The surface covered by the binder was a largely helical face of DNA primase from Flavobacteriaceae, where leucine, isoleucine, methionine and tyrosine side chains lay alongside a few polar and charged groups. The sequence used here may represent a single domain of the enzyme.

Target sequence: MKRVIVEYKKLTTDILDLLIEKYPDGYDYTDIISFKNSKGETIKAVEVKTDDTLYLVKISAMLEQTMEDYLEDEDSFEEL

Starting design, a 70-residue minibinder: NPYELSKEQIEVFAKFVAHMTESVKKNKGKVNPMFLMFFLGLLGMAIQSGQKEPIEMGKKFLELLKKARQ

Computed backbone of the complex, before any changes:
């Protein structure tokens, strides 16, 4: 099975449809996987797949923190 | 220009906006924060490049979100 790491600026409409179907209301920490890239850096991602491709949609520490704050239902994020 | 959104990226952006708009209507202003962060990333690129179409879509959504949270 082909594995592809995807950052937000490389999302396609097909990958977005997979994310919406799998996580219509978001995801929690049990859905996040961790692995190391070839540089030894730890990458955190959520998985969506097709018949032949596993997409590893990368989340950043900032996105992860925003998810935690959103689940607490507080204004935790200043506007950019 | 590295910040200019392609046609495909604008399509993805519009789809984020559509899905989040439904969430705002259904969930009283709550949206999936993963989608919100992806949307903000692409909006930031559009602002840096001065692309009016995605900027206008983003502004309309942020106004909708702000009103729903009042």
């Amino acid at each position: 099975m082909k594995r592809v790491i995807v950052e937000y600026k490389k999302l396609t409409t097909d990958i977005l449809d997979l994310l919406i179907e799998k996580y219509p209301d978001g995801y929690d920490y049990t859905d996040i996987i961790s692995f190391k890239n070839s540089k030894g850096e730890t990458i955190k991602a959520v998985e969506v797949k097709t018949d032949d491709t596993l997409y590893l949609v990368k989340i950043s520490a900032m996105l992860e923190q925003t998810m935690e704050d959103y689940l607490e239902d507080e204004d935790s994020f200043e506007e950019l | 220009n590295p910040y200019e959104l392609s046609k495909e990226q604008i399509e993805v952006f519009a789809k984020f906006v559509a899905h989040m708009t439904e969430s705002v209507k259904k969930n009283k202003g709550k949206v999936n924060p993963m989608f919100l962060m992806f949307f903000l990333g692409l909006l930031g690129m559009a602002i840096q490049s001065g692309q009016k179409e995605p900027i206008e879509m983003g502004k309309k959504f942020l106004e909708l979100l702000k009103k729903a949270r009042q």

The binder's first helix ran along the target from Lys9 to Ile20, with a salt bridge between binder Lys15 and target Asp17. Its second helix covered a hydrophobic patch that included the target's Tyr8, Leu19, Tyr27, Val57, Leu63 and Met67. Every statement about binding here rests on a prediction, and the structures, like the outcomes, were computed rather than measured. Each variant was compared with the baseline, the best design up to that point.

## Variant 1: G41A

G41A, in the second helix, left predicted binding about the same. The binder's Gly41 had only grazed target Tyr8. The alanine variant could not be placed reliably on the target, so the fit of its added methyl group remained uncertain. Glycine was retained.

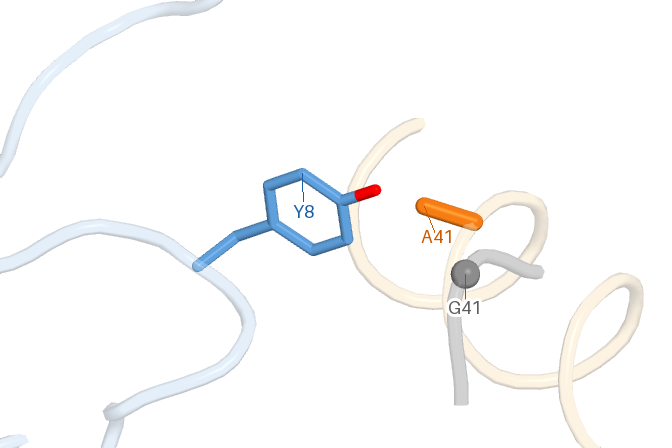
G41A beside target Tyr8, with the old side chain in gray, the new one in orange and target residues in blue. Dashes in these pictures mark polar contacts in a single prediction; the text follows the consensus of the predictions, so the two can differ.

## Variant 2: P33R

P33R, at the start of the second helix, was predicted to improve binding greatly and entered the baseline. Arginine lay against target Met67, as proline had. The gains appeared nearby: binder Asn32 formed a hydrogen bond to the backbone of target Pro24, and binder Leu36 and Met37 both reached Met67. A flexible, polar residue may have let this end of the helix settle more closely.

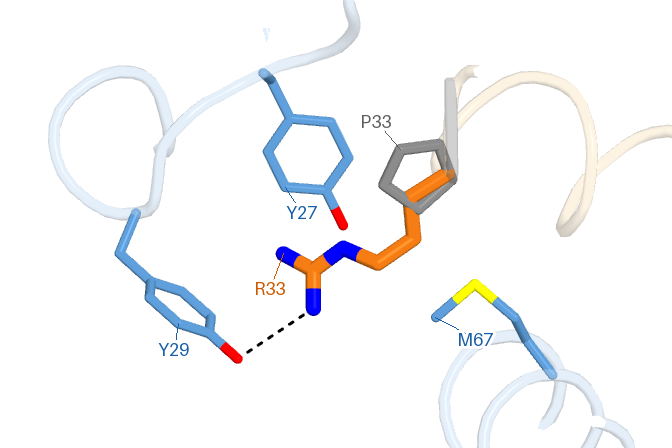
P33R with target Tyr27, Tyr29 and Met67, the old binder superimposed on the new pose.

## Variant 3: V12L

The first-helix substitution V12L underperformed in silico and was dropped. Valine had rested on target Leu11, Thr12 and Thr13. Leucine exchanged Thr12 for Leu16, and the hydrogen bond from binder Asn32 to target Pro24 disappeared. The longer side chain may have crowded binder Phe16, which already touched the same two target leucines.

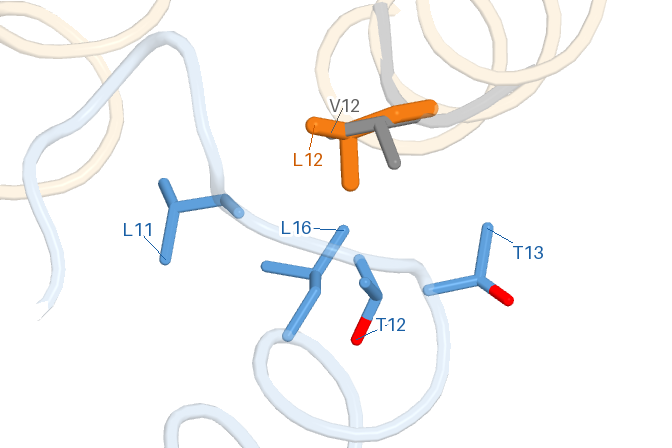
V12L against target Leu11, Thr12, Thr13 and Leu16.

## Variant 4: K66R

In the third helix, K66R made no appreciable difference in silico. Lysine had contacted target Glu74, whereas arginine lay against target Phe77. The positive charge was conserved, and the two contacts were apparently of similar worth. The baseline kept lysine.

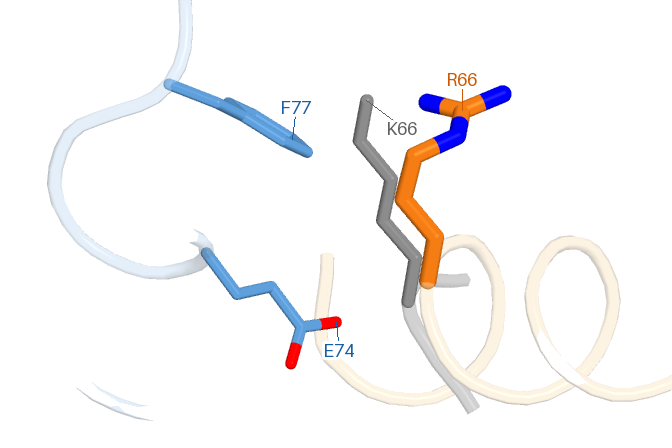
K66R near target Glu74 and Phe77.

## Variant 5: F16M

F16M, in the first helix, outperformed the baseline in silico and was carried forward. Phenylalanine had touched target Leu11 and Leu16. Methionine kept only Leu16, and binder Asn32 lost its hydrogen bond to target Pro24. These losses did not explain the gain, although a flexible chain might fit here more easily than a rigid ring.

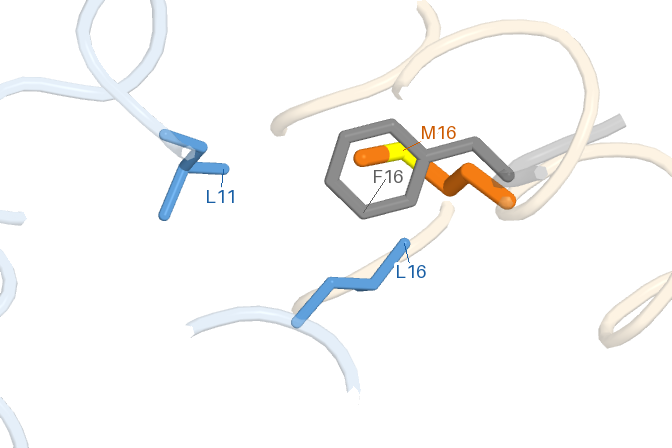
F16M beside target Leu11 and Leu16.

## Variant 6: V12L alongside Met16

Repeated on the new baseline, V12L performed about as well as valine in silico and was not adopted. This time leucine kept target Leu11, Thr12 and Thr13 while adding Leu16, and binder Lys15 gained contact with Thr13. The contrast with the earlier leucine variant suggested that Met16, one helical turn away in the binder, accommodated bulk that phenylalanine had not.

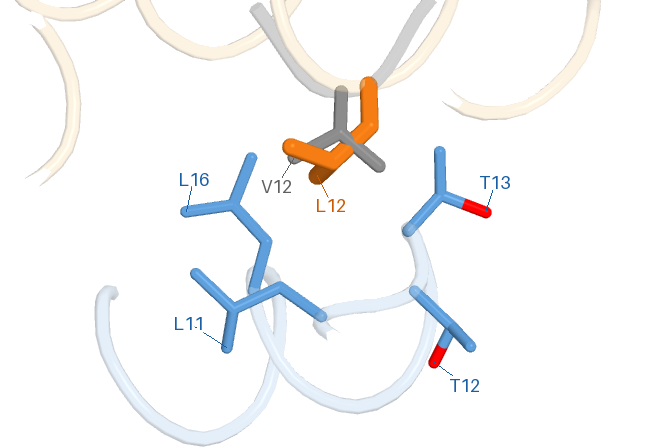
V12L in the Met16 binder, with target Leu11, Thr12, Thr13 and Leu16.

## Variant 7: G44I

Predicted binding was essentially unchanged by G44I in the second helix. Glycine had no consistent partner, and isoleucine merely brushed target Thr66. Meanwhile, binder Met34 lost target Val46 and binder Phe38 lost target Leu63. The added hydrophobic surface seemed to find little to cover, and glycine stayed.

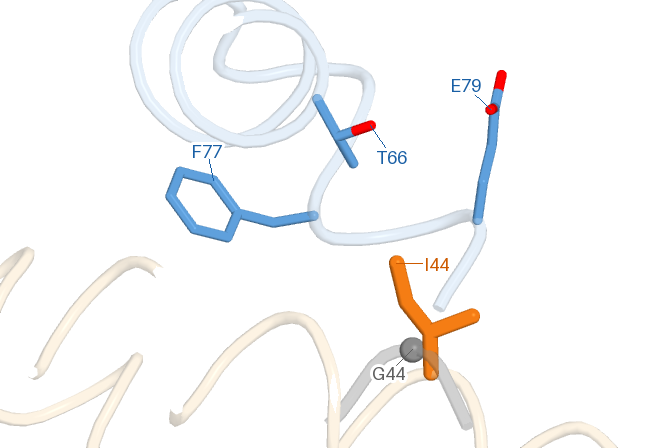
G44I near target Thr66, Phe77 and Glu79.

## Variant 8: R33M

R33M was predicted to impair binding severely. In the current baseline, binder Arg33 touched target Tyr27, Tyr29 and Met67 and formed a hydrogen bond to Tyr29. Methionine kept Tyr27 and Met67 and added Leu71, but lost Tyr29. Hydrophobic contact apparently could not replace a polar side chain here, and arginine remained.

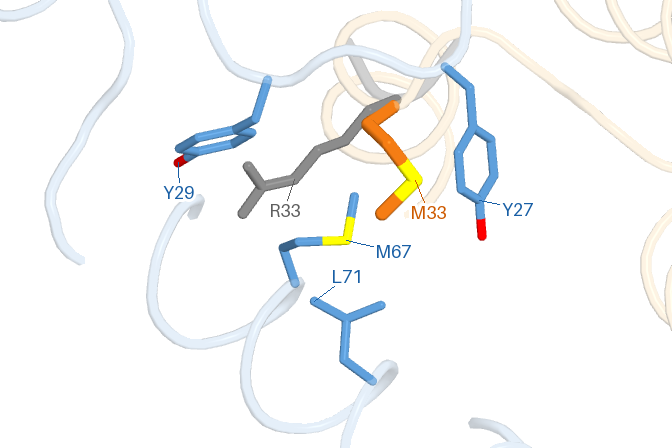
R33M among target Tyr27, Tyr29, Met67 and Leu71.

## Variant 9: L42D

With L42D in its second helix, the binder underperformed by a wide margin in silico. Leucine had rested against target Tyr8, which aspartate scarcely reached. Binder Met45 also lost Tyr8, and binder Met16 lost target Leu16. A short, charged side chain probably covered the aromatic ring poorly and was costly to withdraw from water. Leucine was kept.

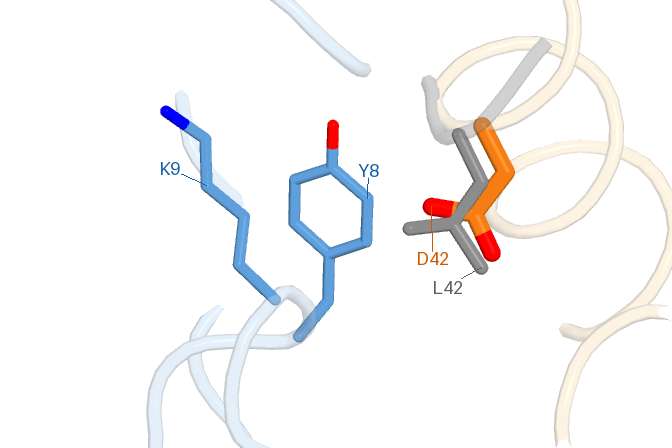
L42D beside target Tyr8 and Lys9.

## Variant 10: G41W

G41W was predicted to impair binding greatly and was discarded. Binder Gly41 lay just within reach of target Tyr8 and Leu63, and the tryptophan variant yielded no dependable bound arrangement. Since alanine had been roughly neutral, the likely cause was too little room for a large ring, though no reliable structure confirmed this.

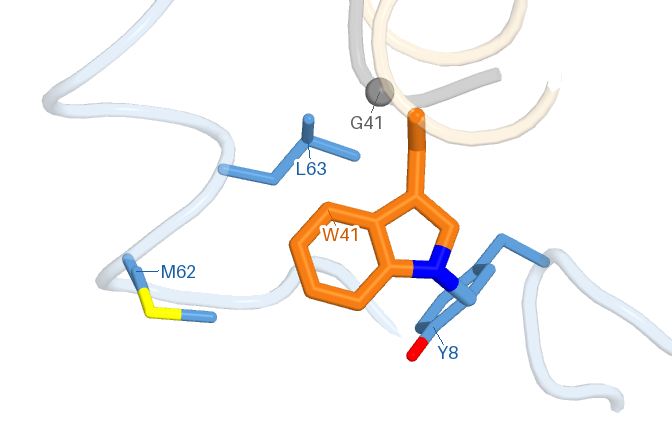
G41W with target Tyr8, Met62 and Leu63.

## Variant 11: F38W

The second-helix substitution F38W roughly matched the baseline in silico. Both rings contacted target Tyr8, Leu11 and Val57, with tryptophan trading Leu63 for Leu19. Elsewhere, the binder gained contacts with target Pro24, Asp25 and Leu71, while its Met34 lost target Val46 and its Leu40 lost target Tyr70. This hydrophobic site seemed to accept either aromatic residue, and phenylalanine stayed.

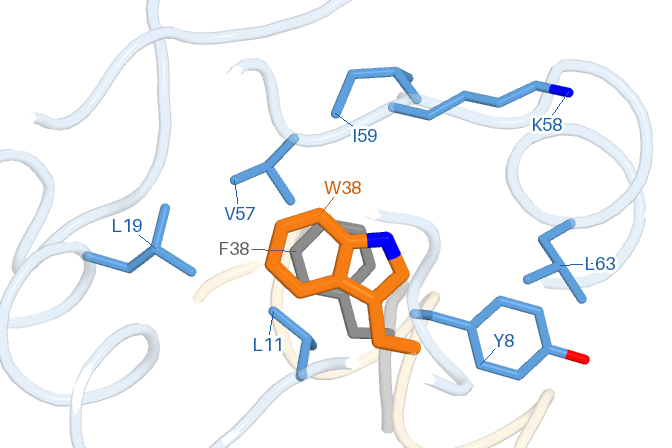
F38W among target Tyr8, Leu11, Leu19, Val57, Lys58, Ile59 and Leu63.

## Variant 12: V12H

V12H underperformed sharply in silico and was set aside. Valine had fitted against target Leu11, Thr12 and Thr13, but the histidine variant's position on the target was too uncertain to interpret. A polar ring may have been a poor match for a site that accepted valine and, in one setting, leucine.

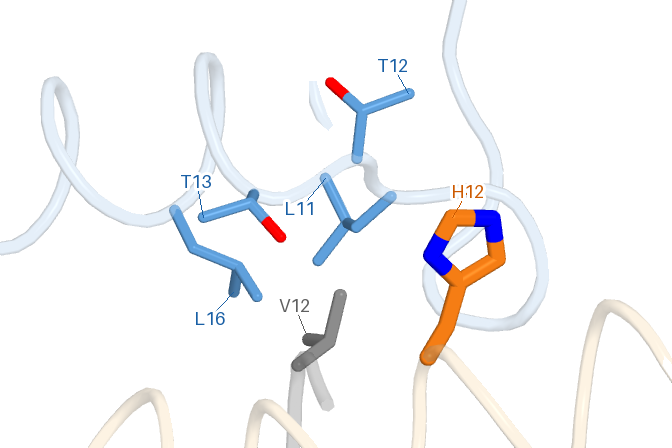
V12H near target Leu11, Thr12, Thr13 and Leu16.

## Variant 13: L40N

L40N, in the second helix, was predicted to impair binding and was not kept. Leucine had spanned target Thr66, Met67, Tyr70 and Phe77. Asparagine retained only Met67 and added a hydrogen bond to the backbone of target Leu63, while binder Arg33, Met34 and Phe38 also lost contacts. The new bond apparently did not repay the loss of broad hydrophobic coverage.

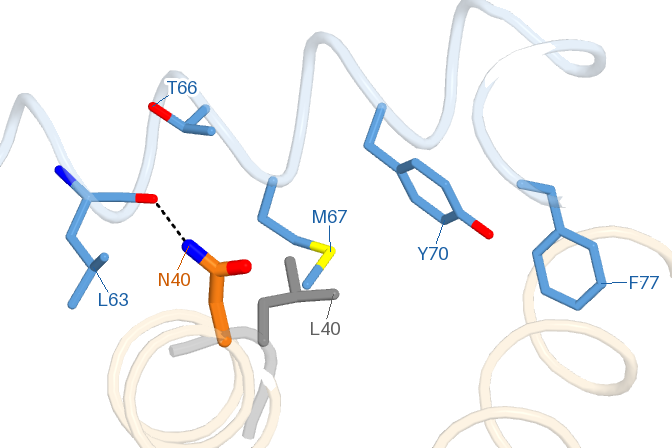
L40N against target Leu63, Thr66, Met67, Tyr70 and Phe77.

## Variant 14: R33H

R33H had little effect on predicted binding, so arginine was retained. Histidine touched only target Met67, giving up Tyr27, Tyr29 and the hydrogen bond. That bond therefore seemed dispensable. Polarity, which histidine shares with arginine and methionine largely lacks, offered a more consistent explanation of this position's preferences.

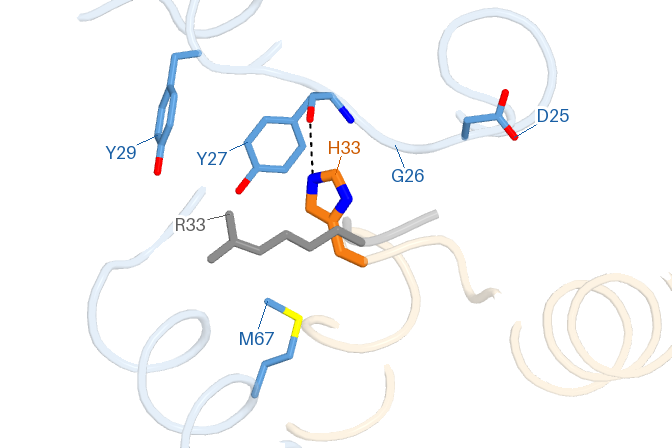
R33H with target Asp25, Gly26, Tyr27, Tyr29 and Met67.

## Variant 15: M34F

Early in the second helix, M34F underperformed in silico. Methionine had contacted target Leu19, Tyr23, Tyr27 and Val46. Phenylalanine kept the last two but exchanged Leu19 and Tyr23 for Ile32 and Ile59. The rigid ring may have been unable to follow the contour that methionine filled, and the substitution was dropped.

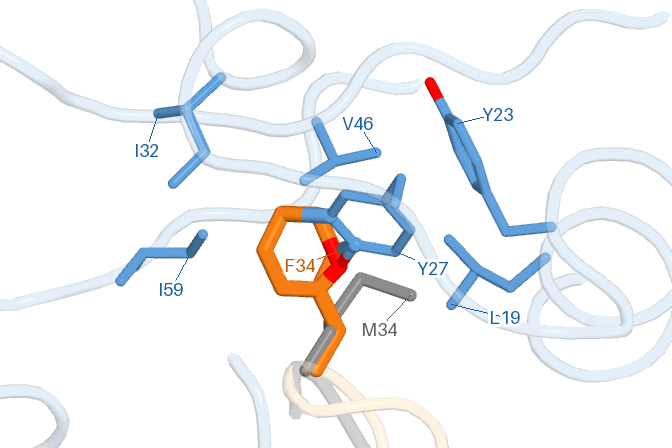
M34F among target Leu19, Tyr23, Tyr27, Ile32, Val46 and Ile59.

## Variant 16: R33F

R33F was predicted to impair binding heavily, leaving arginine in place. Phenylalanine lost target Tyr27 and Tyr29 and kept Met67, just as histidine had, so contacts alone did not explain their different outcomes. Together with the methionine variant, this suggested that nonpolar side chains were unsuited to the position.

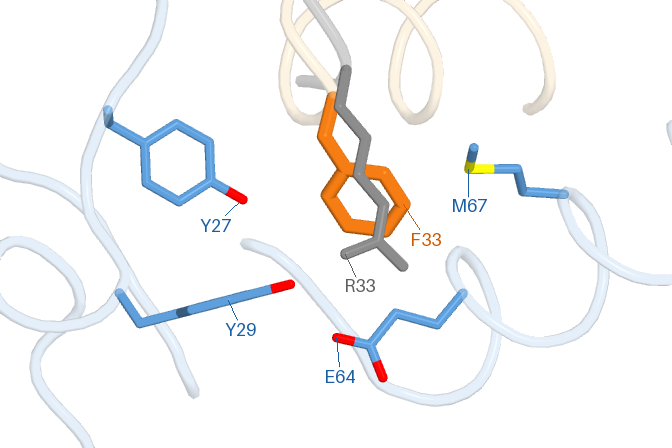
R33F near target Tyr27, Tyr29, Glu64 and Met67.

## Variant 17: F35L

F35L, in the second helix, outperformed the baseline in silico and was adopted. Phenylalanine had touched target Leu16, Leu19 and Ile20, whereas leucine touched only Ile20. Binder Met34 lost target Val46, but binder Lys15 gained target Thr13, binder Arg33 reached target Leu71, and binder Asn32 recovered its hydrogen bond to target Pro24. The smaller side chain may have allowed its neighbors to seat better.

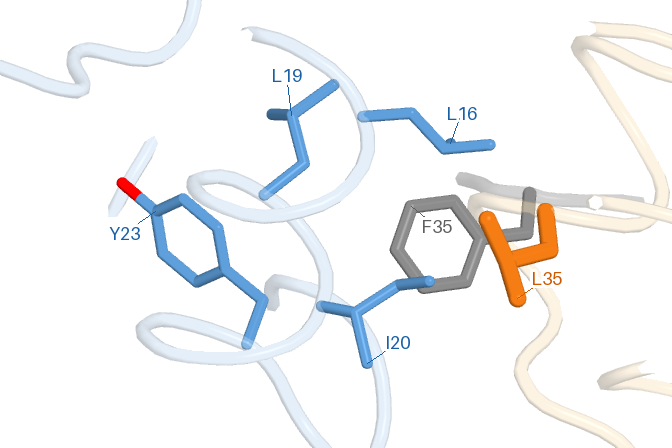
F35L beside target Leu16, Leu19, Ile20 and Tyr23.

## The resulting interface

The best design overall combined P33R, F16M and F35L. It far outperformed the starting design in silico, and its interface was predicted with confidence.

Final sequence: NPYELSKEQIEVFAKMVAHMTESVKKNKGKVNRMLLMFFLGLLGMAIQSGQKEPIEMGKKFLELLKKARQ

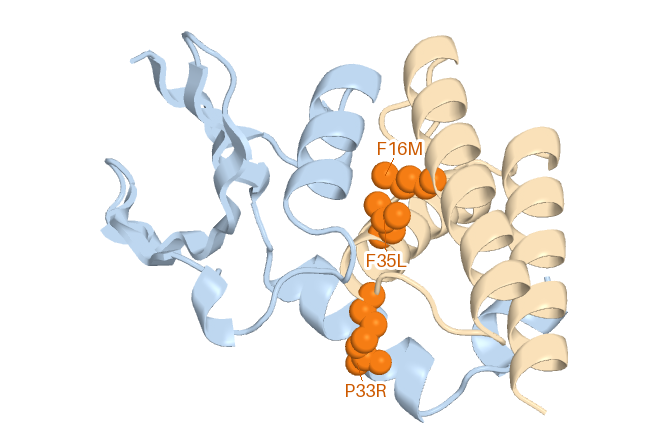
The final complex, with the target in pale blue, the binder in pale orange and the side chains that differ from the start as orange spheres.

The predictions favored a binder built around a hydrophobic second helix: flexible Met34 against target Leu19, Tyr23 and Tyr27, an aromatic residue at 38 against target Tyr8, Leu11 and Val57, Leu40 across target Met67, Tyr70 and Phe77, and Leu42 on target Tyr8. On the first helix, compact Val12 suited the target's Leu11 to Thr13. Methionine at binder position 16 and leucine at 35 were preferred to phenylalanine, while position 33 favored polar arginine or histidine. Binder Lys15 supplied a salt bridge, and binder Gln9 and Asn32 bonded to the target backbone, although none of these was varied.

The substitutions to avoid, according to the predictions, were short polar or charged residues at binder positions 40 and 42, histidine at 12, a bulky ring at 34 or 41, and nonpolar residues at 33.